Interviewer: A phenylalanine sits on a loop beside the strands of this site on actinodefensin-associated protein B, from an unclassified Streptomyces. Facing it is a 68-residue helical minibinder.

The target sequence is: MTTTPSTTPPPLPQLPPPGTPLRLGERVTLTPLPFGGAVLAAGSSLAVSDCGERDAEILGRLLGVGVPPPEAGAPVARFTAQLIAAGWLVPDRSS

The starting binder is: SGEERKAFNQALKELKNLLAQPPYTPEEQKQARKMFDEIVKKNGLSAEHAATLRGIMEKAFEEYRKAN

Predicted complex (target, then binder):
Amino acid sequence: MTTTPSTTPPPLPQLPPPGTPLRLGERVTLTPLPFGGAVLAAGSSLAVSDCGERDAEILGRLLGVGVPPPEAGAPVARFTAQLIAAGWLVPDRSS
Amino acid sequence: SGEERKAFNQALKELKNLLAQPPYTPEEQKQARKMFDEIVKKNGLSAEHAATLRGIMEKAFEEYRKAN
């Protein structure tokens, strides 16, 4: 074991505690779209991901409030986990 | 309008495909901008919507340049 062991992720989505602040990843930009929804772009790879209106609304809440509570449901938790895993969102390291 | 929404969403899809093969040189970026202009023309985008998509593309190029 290293002095700072990483927790092995379980088969279910793994999220930081509810309310943990989240921010956009390094060099990630978010562009709201005129017909609703938004686009996330990662400058390091030119990756572009578009979000529908519902997903863009959830994303805005994640950036404003942080990790959602379990009451938000599994689809929201899964979406949040995917965004973190892909590097679109990162937990705010300093409290 | 519904026609504007369809045109914008189609152009966005085409822009995503264009950026899926990242341009690495200034010449490649110039080609990508020409292809973007064709996307705008092909889909009949308004100036406002074209500017939105161009902003996404140009910001991605700027951040790519800083990273590389």

Designer: All structures and outcomes here are computed, not measured. Each trial is compared with the incumbent, the best design so far.

Interviewer: Take Leu12Tyr, in the binder's first helix, where leucine rests against target Val39. Gain or loss for binding?

Designer: A predicted loss, with no reliable placement of the binder. A large phenol ring probably crowds a space suited to leucine.

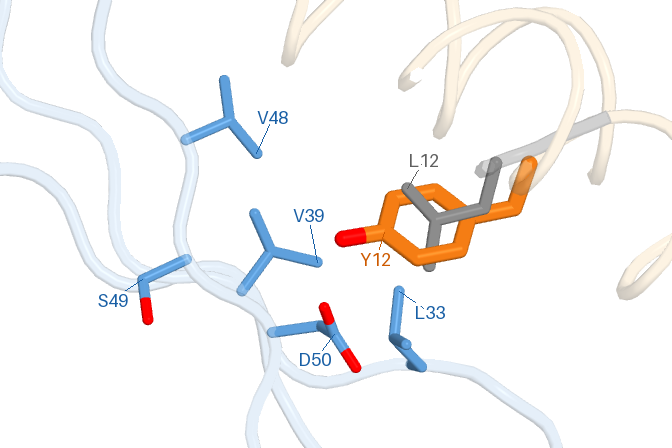
Leu12Tyr near target Val39 and Asp50, with the old side chain gray, the new one orange and target residues blue. Each close-up shows one of several predicted models, with close polar atoms joined by dashes; the text goes by what most predictions agree on, which may be fewer bonds.

Interviewer: Binder Ile56, in the third helix, lies against target Thr31 and Val39. What does Ile56Arg do to the complex's strength?

Designer: Weakens it, in the prediction, and the docking becomes uncertain. Arginine likely brings a poorly compensated charge into a largely nonpolar contact.

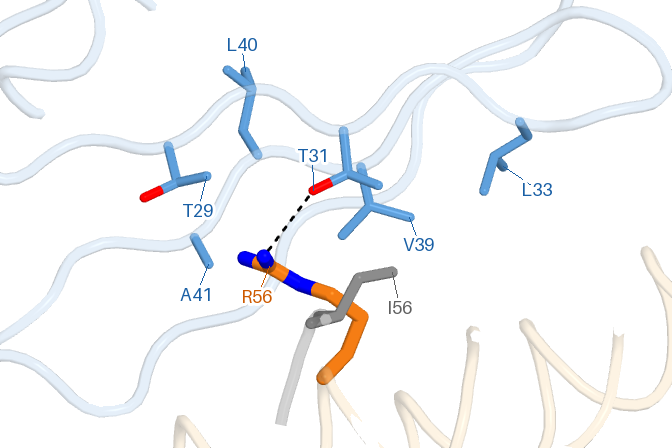
Ile56Arg near target Thr31 and Val39.

Interviewer: The binder's first-helix Lys16 touches target Val48 and forms a salt bridge with Asp50. Summarise the consequence of Lys16Tyr.

Designer: Reduced predicted binding, without a dependable pose. Tyrosine cannot supply the positive charge that pairs with the aspartate, which may explain it.

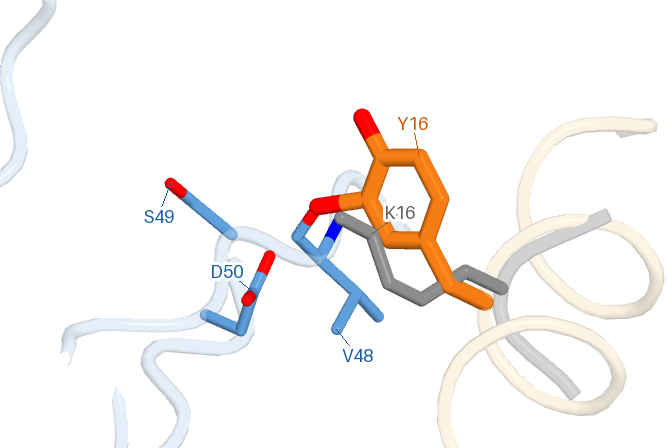
Lys16Tyr near target Val48 and Asp50.

Interviewer: Is Pro23Met a gain or a loss? That binder loop proline leans on target Leu46.

Designer: Seemingly neither; predicted binding is about the same, so the incumbent stays. Methionine only grazes Leu46, suggesting that close packing here is dispensable.

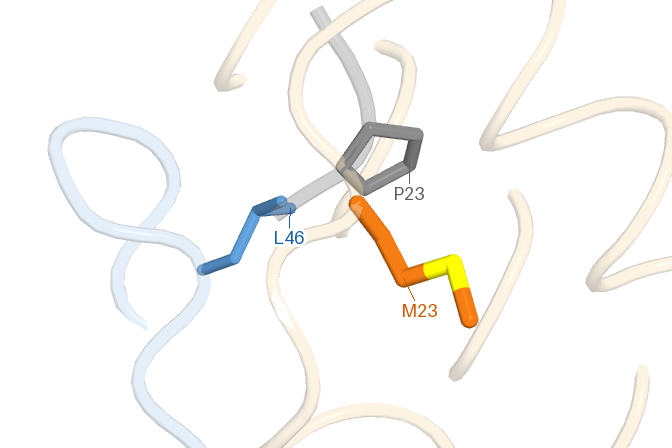
Pro23Met beside target Leu46.

Interviewer: Binder Glu4, early in the first helix, just brushes target Phe35. What does Glu4Gln do?

Designer: Nothing notable to modelled strength, and it is not kept. Glutamine brushes the ring too, while binder Pro22 picks up target Ser45. Charge seems unimportant at this fringe.

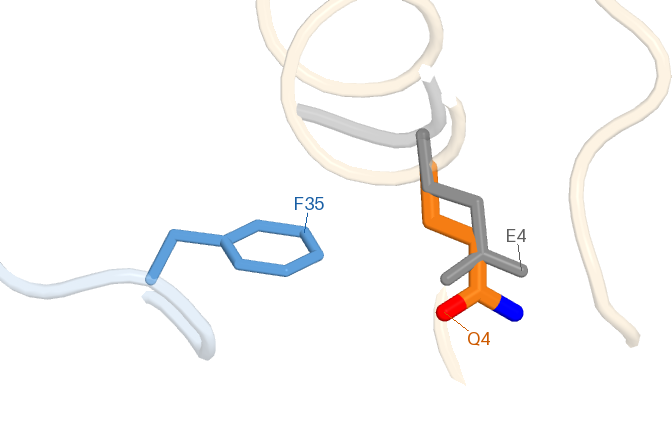
Glu4Gln beside target Phe35.

Interviewer: Binder Tyr64, in the third helix, touches target Leu46 and makes a backbone-to-backbone hydrogen bond with Gly43. Summarise Tyr64Asn.

Designer: Enhanced predicted binding, making this the incumbent. Asparagine hydrogen-bonds to Gly43's backbone and nestles against both Gly43 and Leu46. A short amide plausibly suits the accessible backbone of this glycine loop better than a bulky ring.

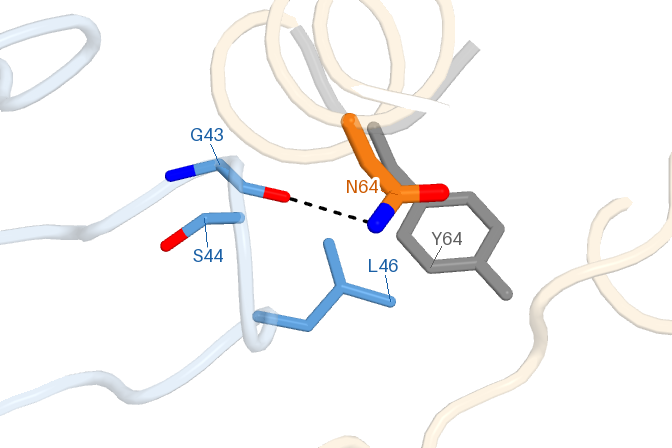
Tyr64Asn near target Gly43, Ser44 and Leu46.

Interviewer: Back in the first helix, binder Arg5 lies on target Phe35. Is Arg5Ile a gain or a loss?

Designer: A computed gain, carried forward alongside Asn64. Isoleucine contacts the same ring, and its compact hydrocarbon may cover it more effectively than a flexible, charged chain.

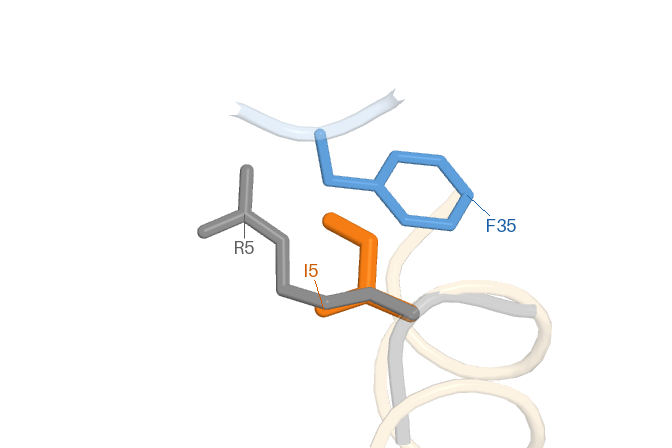
Arg5Ile beside target Phe35.

Interviewer: Binder Phe61, in the third helix, presses against target Leu46. How does Phe61Met affect the complex?

Designer: It is predicted to weaken it. Methionine hardly reaches Leu46. Though hydrophobic, it lacks the broad, rigid face that seems to fill this space.

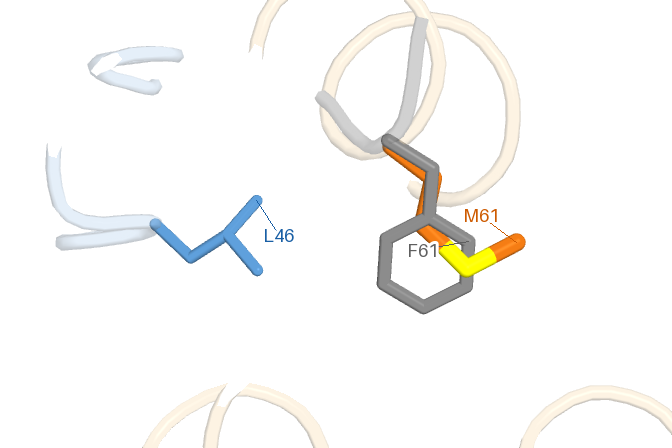
Phe61Met beside target Leu46.

Interviewer: Summarise Lys16Asn, at the binder lysine that meets target Val48 and Asp50.

Designer: Greatly reduced predicted binding, with no trustworthy pose. Asparagine is polar but short and neutral. Like tyrosine, it gives up the salt bridge, so polarity alone appears insufficient.

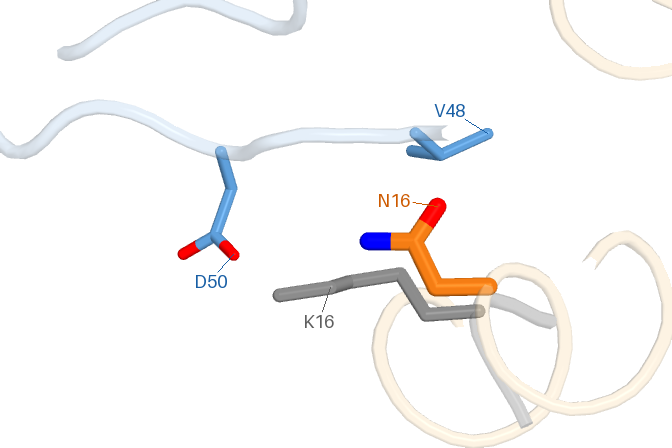
Lys16Asn near target Val48 and Asp50, with the variant laid onto the earlier design's pose.

Interviewer: Binder Asn64 bonds to target Gly43's backbone and touches Leu46. Gain or loss for Asn64Met?

Designer: A large predicted loss. Methionine keeps Leu46 but drops the hydrogen bond, and binder Lys66 loses its contact with target Arg27. Both tyrosine and asparagine bond to Gly43, so that link probably helps anchor the helix.

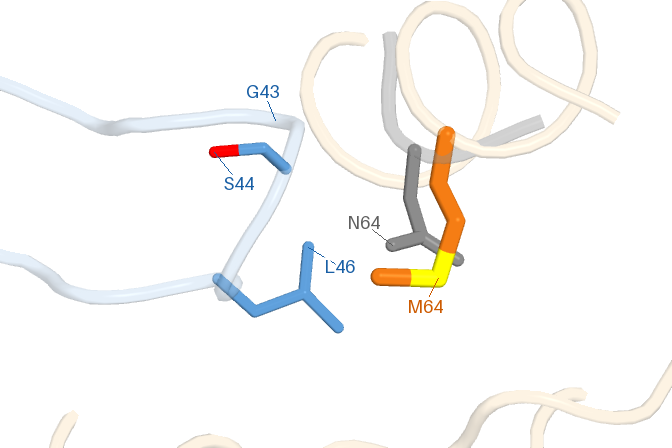
Asn64Met near target Gly43, Ser44 and Leu46.

Interviewer: Binder Leu19, late in the first helix, only skims target Leu46 and Val48. What does Leu19Tyr do to the complex?

Designer: Weakens it, as modelled, although tyrosine sits more fully against both residues. The contacts don't explain this loss.

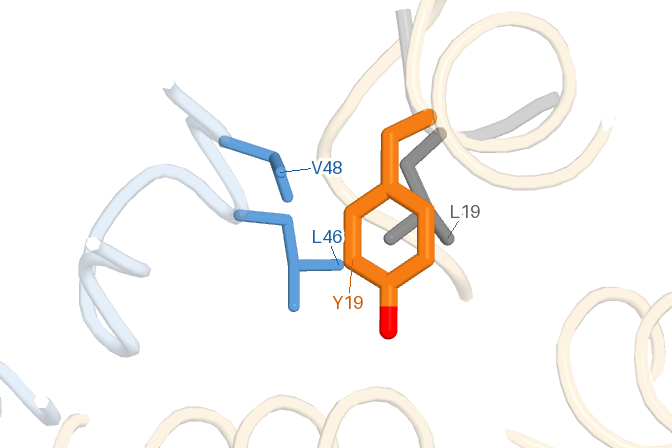
Leu19Tyr near target Leu46 and Val48.

Interviewer: Summarise Leu19Val, at that same light contact with Leu46 and Val48.

Designer: Sharply reduced predicted binding, and the binder's position is unresolved. With larger and smaller replacements both faring worse, leucine's shape may matter, perhaps for the binder's own packing.

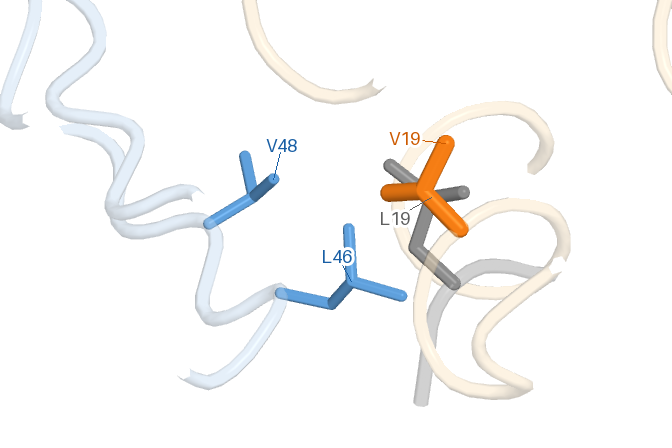
Leu19Val near target Leu46 and Val48.

Interviewer: Binder Glu63, in the third helix, lies against target Arg27 and forms a salt bridge with it. Is Glu63Thr a gain or a loss?

Designer: A loss, by prediction. Threonine still touches Arg27, and binder Ala67 gains contact with it as Lys66 loses it. The missing charge pair is the likely cost.

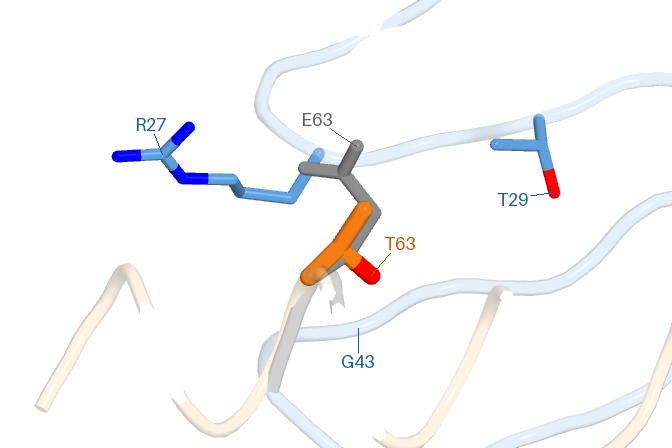
Glu63Thr near target Arg27, Thr29 and Gly43.

Interviewer: Lys16Tyr returns, now with Ile5 and Asn64 in the binder, again replacing the partner of target Val48 and Asp50. What happens to the complex?

Designer: It is predicted to weaken greatly, again with no credible docking. The gains elsewhere apparently cannot substitute for this lysine.

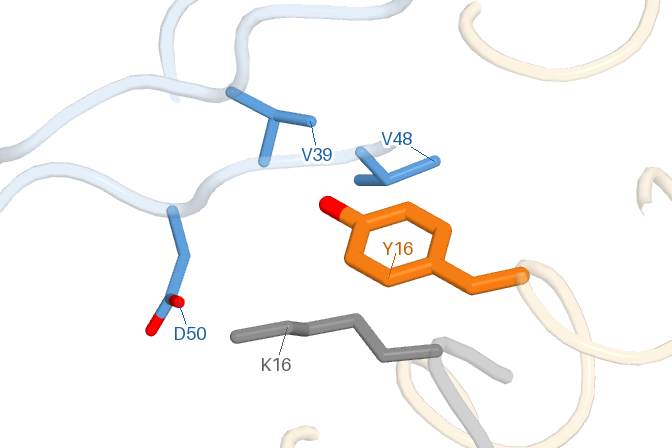
Lys16Tyr near target Val39, Val48 and Asp50.

Interviewer: Summarise Phe61Ile, replacing the binder's ring against target Leu46.

Designer: Much reduced predicted binding. Isoleucine scarcely meets Leu46, and binder Lys66 leaves target Arg27. As with methionine, a smaller hydrophobic side chain seems unable to stand in for the ring.

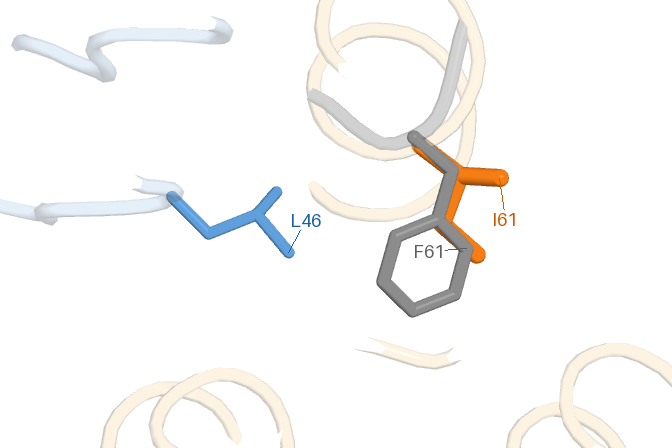
Phe61Ile beside target Leu46.

Interviewer: And Leu19Pro, where the binder's leucine skims target Leu46 and Val48: gain or loss?

Designer: A heavy predicted loss, with no convincing arrangement of the pair. Proline removes leucine's shape and a backbone hydrogen-bond donor, so it may also distort the helix.

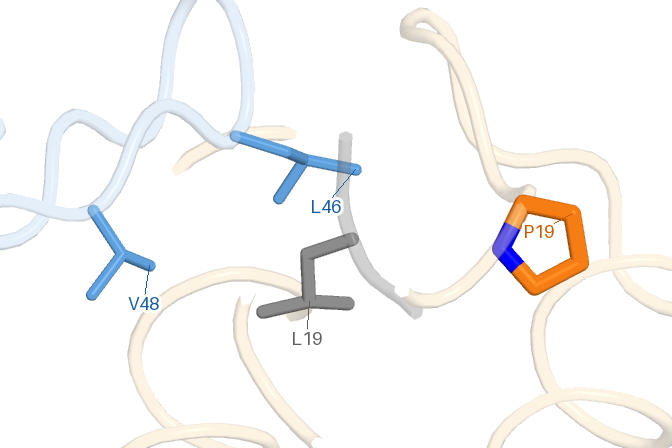
Leu19Pro near target Leu46 and Val48, with the variant laid onto the earlier design's pose.

Interviewer: Binder Ala67, at the end of the third helix, lightly touches target Arg27 and Ser44. What does Ala67Glu do to the complex?

Designer: Weakens it, computationally. The new glutamate contacts Ser44 and forms a salt bridge with Arg27, but binder Glu63 loses its own. The two acids seem to compete for one arginine.

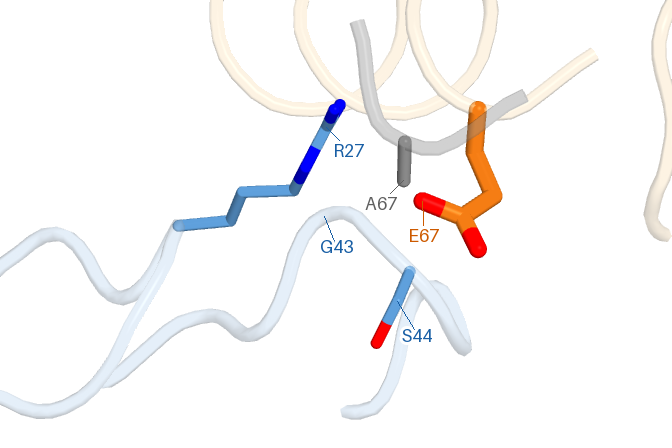
Ala67Glu near target Arg27, Gly43 and Ser44.

Interviewer: Binder Pro22, in the loop, rests on target Leu46. Summarise Pro22Gln.

Designer: Enhanced predicted binding, so it joins the incumbent. Glutamine itself only grazes target Ser45 and Leu46, but binder Tyr24 gains a hydrogen bond to Ser45's backbone. Removing proline's constraint may let the loop settle into that bond.

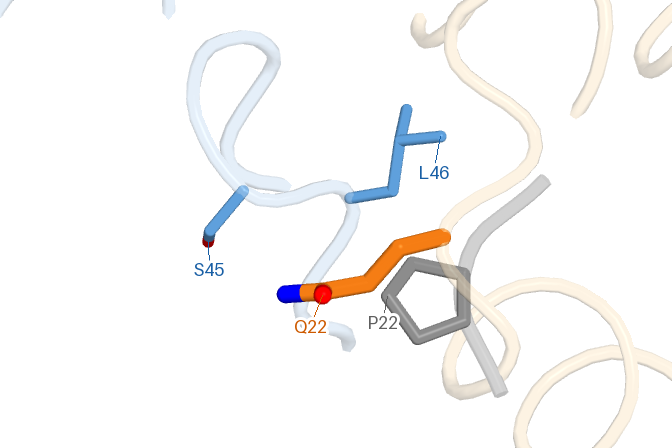
Pro22Gln near target Ser45 and Leu46.

Interviewer: Which design comes out best overall?

Designer: The one carrying Arg5Ile + Pro22Gln + Tyr64Asn. It is predicted to bind far better than the start, with a confidently modelled interface.

Its sequence is: SGEEIKAFNQALKELKNLLAQQPYTPEEQKQARKMFDEIVKKNGLSAEHAATLRGIMEKAFEENRKAN

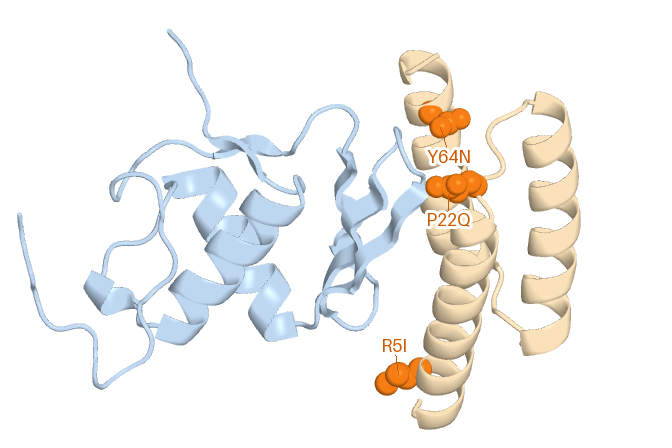
The whole final complex, with the target pale blue, the binder pale orange and side chains that differ from the start as orange spheres.

Interviewer: What does this target want from a binder?

Designer: The predictions favor fitted hydrophobic cover: binder Ile5 on target Phe35, Leu12 on Val39, Ile56 on Thr31 and Val39, and Phe61 on Leu46, with leucine retained at binder position 19. Binder Phe8 and His49 also meet the Phe35 loop, though no swap tests them.

They also favor two charge pairs, binder Lys16 with target Asp50 and binder Glu63 with target Arg27. Hydrogen bonds to the target's loop backbone complete the interface, from Asn64 to Gly43 and, with glutamine at binder position 22, from Tyr24 to Ser45.

On the binder, they disfavor tyrosine at 12 or 19, valine or proline at 19, arginine at 56, smaller side chains at 61, methionine at 64, neutralising either salt bridge, and a competing acid at 67.